How can a binder grip a patch where greasy methionines, aromatic rings, charged side chains and bare backbone lie side by side? Each has different chemical needs, and covering a polar group costs it contact with water. Here that patch belongs to a LIM zinc-binding domain-containing protein from Tylenchina, and the binder is a helical miniprotein of 93 residues.

Target sequence: MNFSSGPRRKICYLCKQPIDVMAPKVEIQRQTVHKECFRCCICDEHLLPGYCAMDDGLCQIDFLFNHFGPLWFCHKHMMLGSGEKLEMLKQKMRNAGVNIA

Starting binder: NRRKRELEREFERLDRVARRLNREINRYARPDDREARDFRDRFRNFRRMFDFFLRIDPRDFDDRKYEFYRAILRIFRESIRKIEEFLRRLKRQ

Folding the sequences together gives this model.
């Protein structure tokens, strides 16, 4: 019998919590996340690899990244311009009670 | 795959329309008009999606991919309608 410790659980890049070995997970851009956490930051629609996009420019904006983490978008919202996405994310933050300077 | 080729023709059609509209934006709109910037960004995103679409092996083009890219095309057609309306307003001045 092999007494080595079992594999360490991966950490969800989005929620920063361990992923149960049996939990559904997806890998995107060399990061592992819970399948349940992989959602559009605007509308919370469930995402699938290959059917979504990240906005690299918006990820450079600290208050967005600090609140949402990596900014993934569904097929509806990924087609918007970065300025359009920004205004929608600001509104979502205001609706959640976050004061934006 | 006949369904993939049908969507490809629509991608090509919308790409031609959008290129024409970009030339009109350059002629009639200010470089910093919000509507012009938003359309250019949306068109860049459209072209990226078209590039991904072209790389899909026709043997792997299933119903899920079909519905996804059909929705992308519908969304971009709406962007075209918005910028066409914007350009019509500019030309009346």
């Amino acid at each position: 019998m092999n007494f080595s410790s079992g594999p360490r659980r991966k950490i969800c890049y989005l929620c920063k919590q361990p992923i149960d070995v049996m939990a559904p997970k997806v890998e995107i851009q060399r990061q592992t996340v819970h399948k349940e956490c992989f959602r559009c930051c605007i509308c919370d629609e469930h995402l699938l690899p290959g059917y979504c996009a990240m906005d690299d420019g918006l990820c450079q904006i600290d208050f967005l990244f600090n609140h949402f983490g990596p900014l993934w978008f569904c097929h509806k919202h990924m087609m918007l311009g970065s300025g359009e996405k920004l205004e929608m994310l600001k509104q979502k933050m205001r609706n959640a009670g976050v004061n934006i300077a | 795959n006949r369904r993939k080729r049908e969507l490809e023709r629509e991608f090509e059609r919308l790409d031609r329309v959008a290129r024409r509209l970009n030339r009109e934006i350059n002629r009639y709109a200010r470089p910093d008009d919000r509507e012009a910037r938003d359309f250019r960004d949306r068109f860049r995103n459209f072209r990226r999606m078209f590039d991904f679409f072209l790389r899909i092996d026709p043997r792997d083009f299933d119903d899920r991919k079909y519905e996804f890219y059909r929705a992308i095309l519908r969304i971009f057609r709406e962007s075209i309608r918005k910028i066409e309306e914007f350009l019509r307003r500019l030309k009346r001045q």

All structures and binding outcomes here come from a predictive model, and none is measured. Each mutant is made from, and compared with, the incumbent, meaning the best design so far. Residues belong to the binder unless assigned to the target.

What does p.Asp41Asn/p.Arg64Ile do to the starting design?

Prediction: The mutant is far less likely to bind, by the model. In the incumbent, Asp41 on helix 2 rests against target Gly81, and Arg64 on helix 3 lies across target Leu48 and Tyr51. Each helix loses a charge, and isoleucine lacks arginine's reach. The mutant cannot be placed reliably, so its contacts offer no explanation.

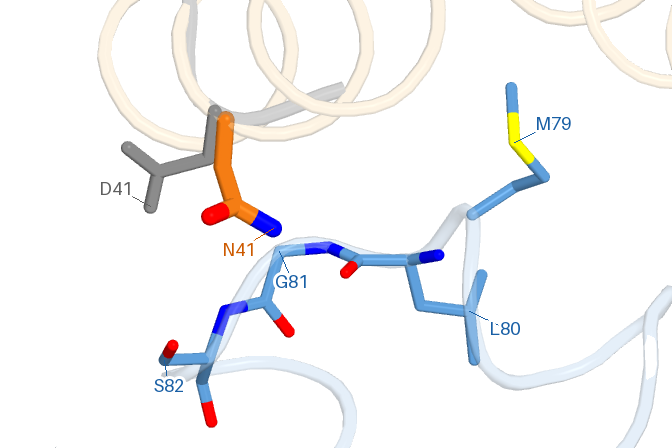
Binder p.Asp41Asn overlaid on the incumbent's pose near target Gly81 and Ser82, with the old side chain gray, the new one orange and target residues blue. Dashes in these pictures mark polar contacts in a single prediction; the description keeps to bonds found in a majority of the models.

How does p.Asp38Ala/p.Arg42Asp fare?

Prediction: A large predicted loss. Asp38 sits close to the like charge of target Glu84, while Arg42 forms a salt bridge with that glutamate and touches target Leu80. No dependable complex emerges, but turning the salt bridge into a repulsion plausibly outweighs any relief from alanine.

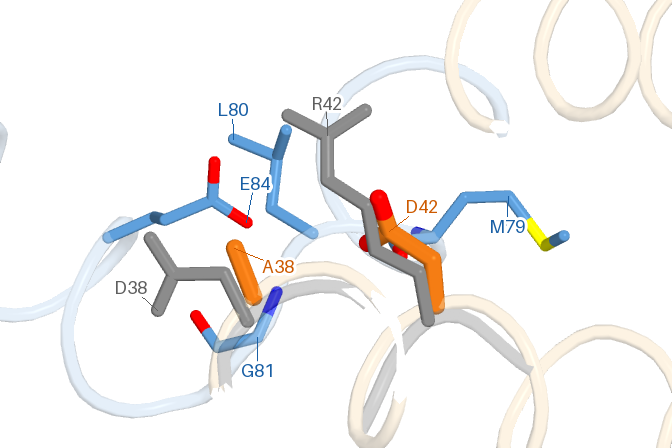
Binder p.Asp38Ala/p.Arg42Asp overlaid on the incumbent's pose near target Leu80 and Glu84.

What follows from p.Asn45Ile/p.Phe68Leu?

Prediction: This mutant is predicted to bind much more weakly. Asn45 hydrogen-bonds to the target backbone at Met78 and Leu80, which an isoleucine side chain cannot do. Phe68 meets the rings of target Tyr51 and His75, where leucine would offer no aromatic face. Either change could matter, and the new arrangement is uncertain.

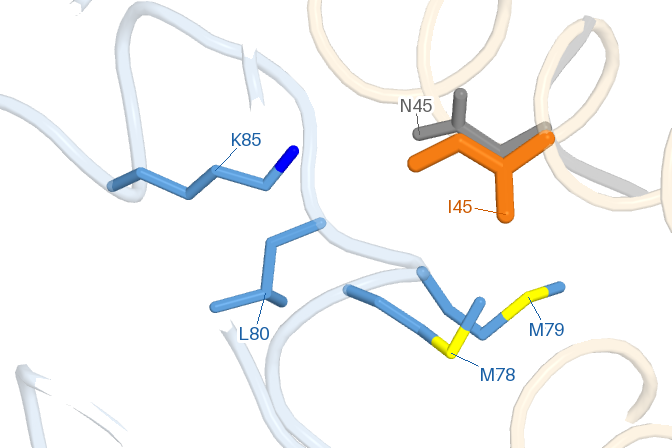
Binder p.Asn45Ile overlaid on the incumbent's pose near target Met78, Met79 and Leu80.

And p.Asp41Leu/p.Met49Phe?

Prediction: By the model, binding becomes far less likely. Flexible Met49 lies against target Met78, where a rigid ring may fit poorly, and leucine removes the polar group beside target Gly81. Without a trustworthy placement, both explanations remain guesses.

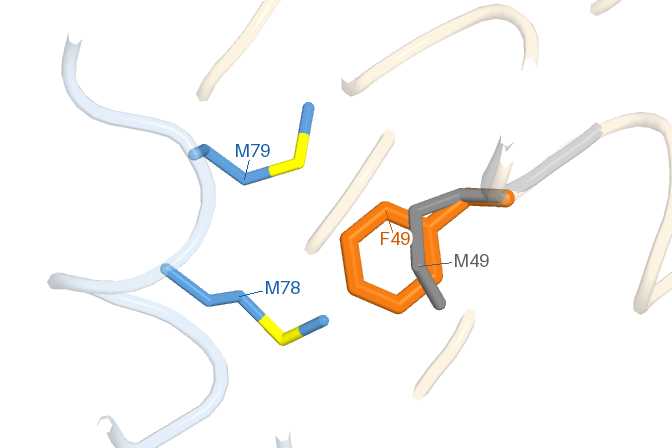
Binder p.Met49Phe overlaid on the incumbent's pose near target Met78 and Met79.

What happens with two new acids, p.Arg42Asp/p.Asn45Asp?

Prediction: The predicted loss is large. Asp42 cannot keep the salt bridge to target Glu84, and Asp45, though shaped like asparagine, has no amide to donate hydrogen bonds to the target backbone. The model settles on no clear complex, possibly for both reasons.

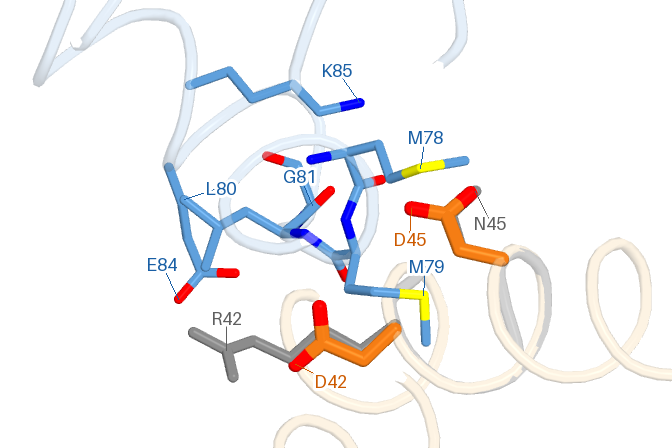
Binder p.Arg42Asp/p.Asn45Asp overlaid on the incumbent's pose near target Met78, Leu80 and Glu84.

How does p.Arg42His/p.Phe46Met compare?

Prediction: It is predicted to bind far more weakly. Histidine is shorter than arginine and mostly neutral, so it is probably a poor partner for target Glu84. Methionine replaces the ring that Phe46 presses against target Met79. The mutant's position is too uncertain to show its contacts.

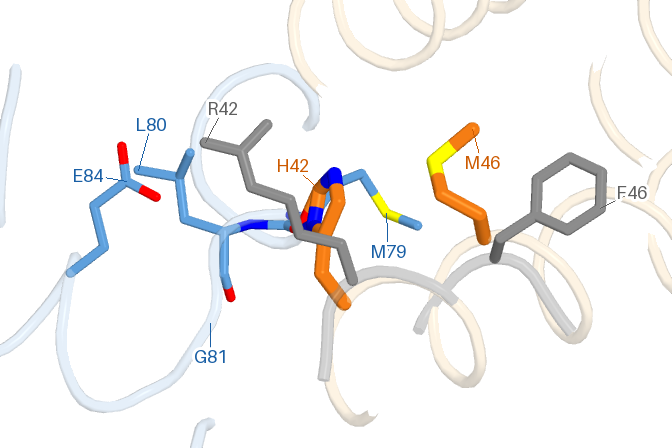
Binder p.Arg42His/p.Phe46Met with target Met79, Leu80 and Glu84.

What comes of p.Asp38Tyr/p.Ile75Leu?

Prediction: A large predicted loss results. Ile75 nestles among target His75, Lys76 and Met79, and leucine branches differently despite its equal size. Tyrosine removes the like charge near target Glu84 but adds bulk. Shape may be at fault in either place, though no reliable structure confirms it.

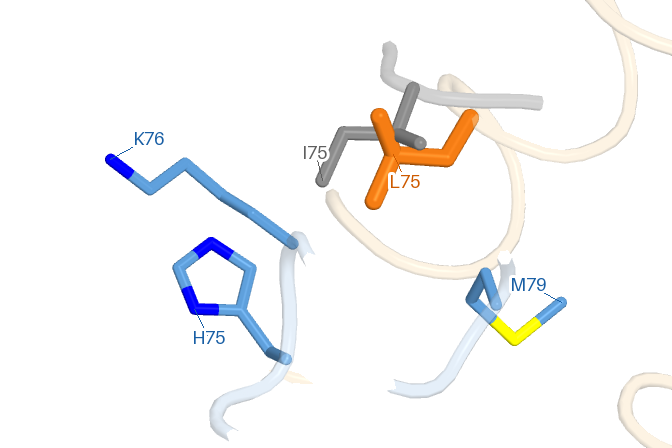
Binder p.Ile75Leu with target His75, Lys76 and Met79.

What is the effect of p.Arg64Lys/p.Ile75Val?

Prediction: The mutant is less likely to bind, by the model. Lys64 still touches target Tyr51 but no longer target Leu48. Val75 keeps target Lys76 and Met79 but loses target His75, and Phe76 parts from target Met79. These smaller side chains preserve charge and greasiness, so thinner packing is a plausible cause.

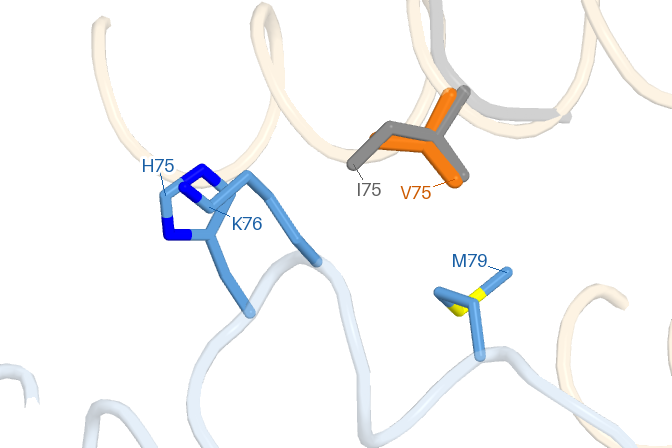
Binder p.Ile75Val with target His75, Lys76 and Met79.

Where does p.Asp38Asn/p.Phe46Ile lead?

Prediction: To a large predicted loss. Asparagine neutralizes the charge beside target Glu84, while isoleucine takes an aromatic ring away from target Met79. The model finds no convincing placement, as with the earlier replacement of Phe46. That hints that the ring matters, although neither mutant changes it alone.

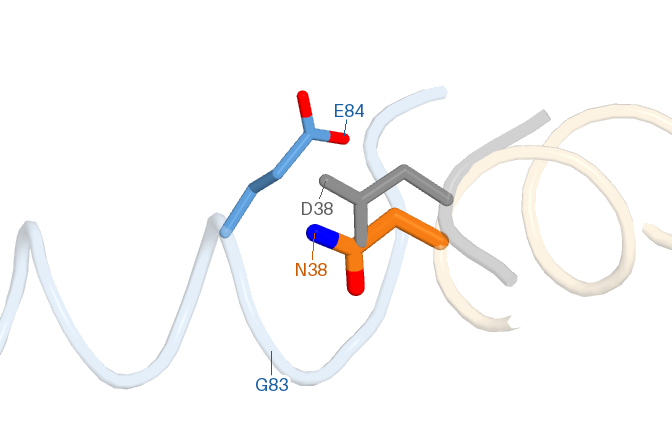
Binder p.Asp38Asn with target Gly83 and Glu84.

How does p.Met49Gln/p.Ala71Ser fare?

Prediction: It is predicted to bind more tightly, and becomes the incumbent. Ala71 only grazes target His75, whereas the hydroxyl of Ser71 hydrogen-bonds to it. Gln49, similar in length to methionine, stays against target Met78. Some contacts lapse: Arg64 with target Leu48, Ile72 with target His75, and Phe76 with target Met79. The new hydrogen bond may outweigh these, but the credit cannot be divided between the substitutions.

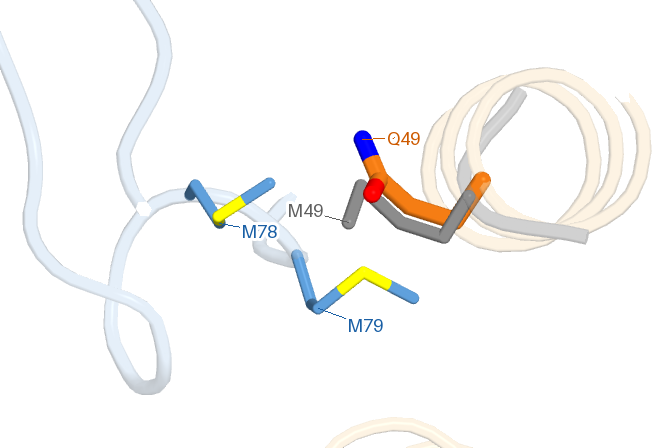
Binder p.Met49Gln with target Met78 and Met79.

What does p.Phe39Leu/p.Arg64Gln do to this incumbent?

Prediction: It brings a predicted gain, and both substitutions are carried forward. Gln64 lies against target Tyr51 as arginine does, and its amide adds a hydrogen bond there. Position 39 has no consistent target contact with either side chain. Its neighbor Asp38, however, now touches target Gly81 and Gly83 and hydrogen-bonds to the latter's backbone. Leu39 might help helix 2 settle, although its effect is not isolated.

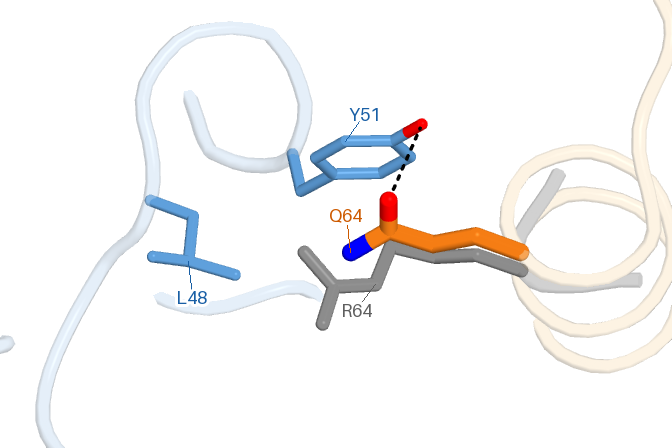
Binder p.Arg64Gln with target Leu48 and Tyr51.

What about p.Asp41Gln/p.Phe68Lys?

Prediction: Binding is less likely, by the model. Gln41 preserves the incumbent's contact with target Gly81 and its hydrogen bond to the backbone of target Ser82. Phe68 spans target Tyr51, His75 and Met78, whereas Lys68 keeps only the tyrosine and bonds to the backbone of target Gly50. Asn45 gains a backbone bond to target Met79, but Phe76 loses the contact it has regained with that methionine, and Ile75 leaves target His75. The extra hydrogen bonds apparently do not repay the lost packing.

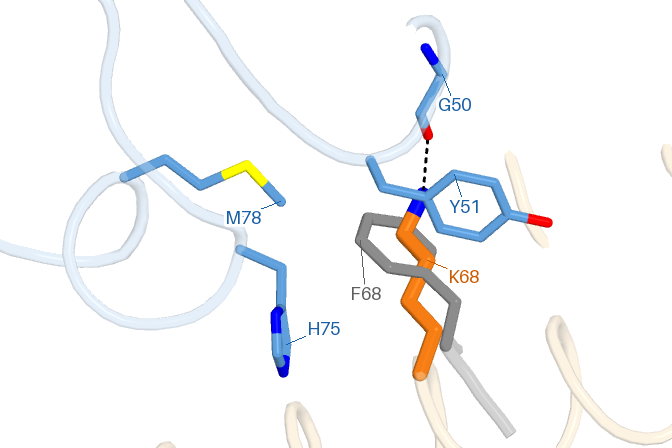
Binder p.Phe68Lys with target Gly50, Tyr51, His75 and Met78.

What follows from p.Asp38Asn/p.Ile72Thr?

Prediction: The mutant is predicted to bind more weakly. Asn38 stays against target Gly83 and Glu84 but lacks aspartate's hydrogen bonds to their backbone and its contact with target Gly81. Thr72 still touches target Met79 and bonds to target His75, yet Ser71 loses its own bond to that histidine, and Lys65 leaves target Tyr51. Threonine thus seems merely to trade one hydrogen bond for another.

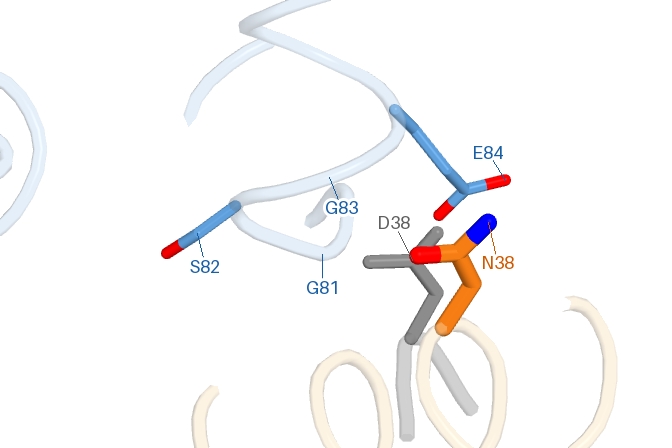
Binder p.Asp38Asn with target Gly81, Gly83 and Glu84.

How does p.Asn45Phe/p.Phe76Met compare?

Prediction: The model makes it far less likely to bind. Phe45 leans on target Met79 and Leu80 but cannot reproduce asparagine's bonds to the backbone of target Met78 and Leu80. Met76 fails to maintain phenylalanine's contact with target Met79. Covering polar backbone without giving it a partner is probably costly.

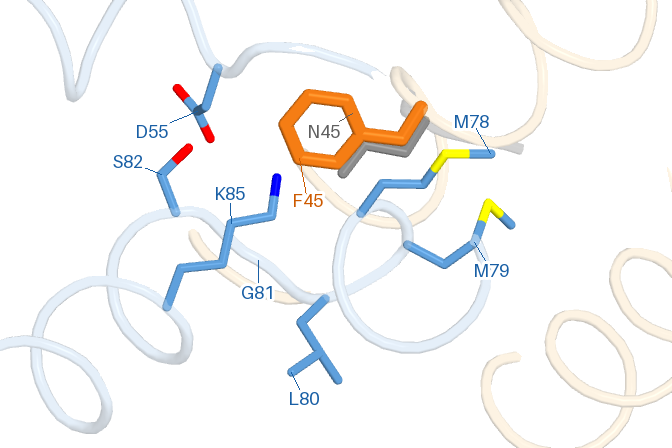
Binder p.Asn45Phe with target Met78, Met79 and Leu80.

What happens with p.Asp38Ile/p.Lys65Asn?

Prediction: There is a large predicted loss. Ile38 touches only target Glu84, giving up aspartate's backbone bonds and glycine contacts. Asn65 exchanges lysine's packing against target Tyr51 for a hydrogen bond. Asp41 also loses its bond to target Ser82, and Phe76 its contact with target Met79. The polar hold on this stretch of backbone may be worth more than relief from like charges.

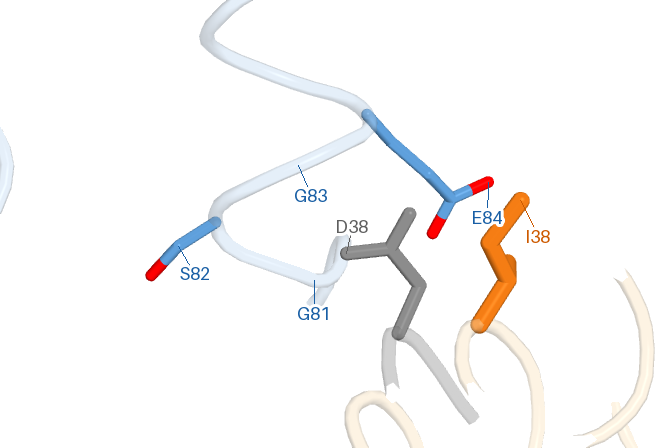
Binder p.Asp38Ile with target Gly81, Ser82, Gly83 and Glu84.

What comes of p.Lys65Gln/p.Ile72Phe?

Prediction: This pair is predicted to bind much more weakly. Gln65 retains the contact with target Tyr51, and Phe72 reaches target Met78 as well as isoleucine's partner, target Met79. Asn45 gains a bond to the backbone of target Met79, but Phe46 loses touch with that residue. The larger ring may crowd out Phe46, though the contacts alone do not explain so large a loss.

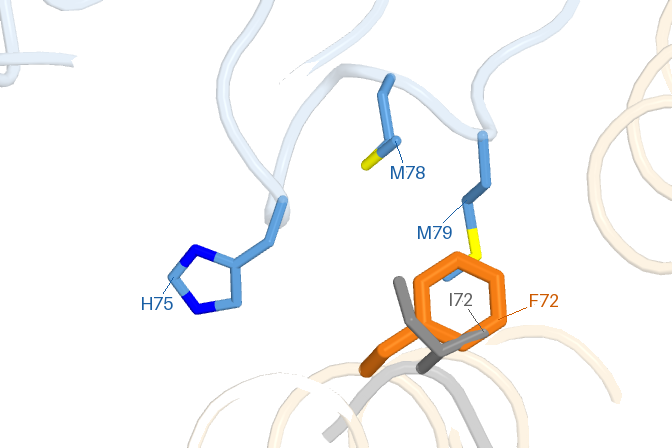
Binder p.Ile72Phe with target His75, Met78 and Met79.

Which design stands best overall?

It carries p.Phe39Leu/p.Met49Gln/p.Arg64Gln/p.Ala71Ser and is predicted to bind far more tightly than the starting design, with a confidently modelled interface.

Final binder: NRRKRELEREFERLDRVARRLNREINRYARPDDREARDLRDRFRNFRRQFDFFLRIDPRDFDDQKYEFYRSILRIFRESIRKIEEFLRRLKRQ

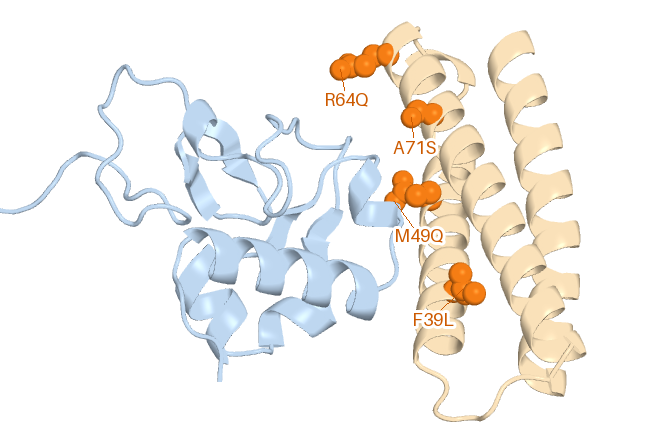
The whole final complex, with the target pale blue, the binder pale orange and side chains that differ from the start as orange spheres.

What does this target want from a binder?

Because substitutions come in pairs, preferences at single positions are inferences. On helix 2, the predictions favor polar side chains that engage the target's backbone: Asp38 for target Gly83 and Glu84, Asp41 for target Ser82, and Asn45 for target Met78 and Leu80. Arg42 supplies a long, positive partner for target Glu84.

They also favor a closely fitted hydrophobic cluster of Phe46, Ile72, Ile75 and Phe76 around target Met79, with aromatic Phe68 across target Tyr51, His75 and Met78. Nearby, the preferred design offers a small hydroxyl, Ser71, to target His75 and an amide, Gln64, to target Tyr51. Flexible Gln49 and Lys65 lie against target Met78 and Tyr51, respectively.

The predictions argue against acids at positions 42 and 45, greasy replacements for the backbone-bonding residues, removing the rings at 46 and 68, and reshaping the isoleucines at 72 and 75. Nor do they support replacing Asp38 simply because it lies near a like charge: every mutant that does so is a predicted loss.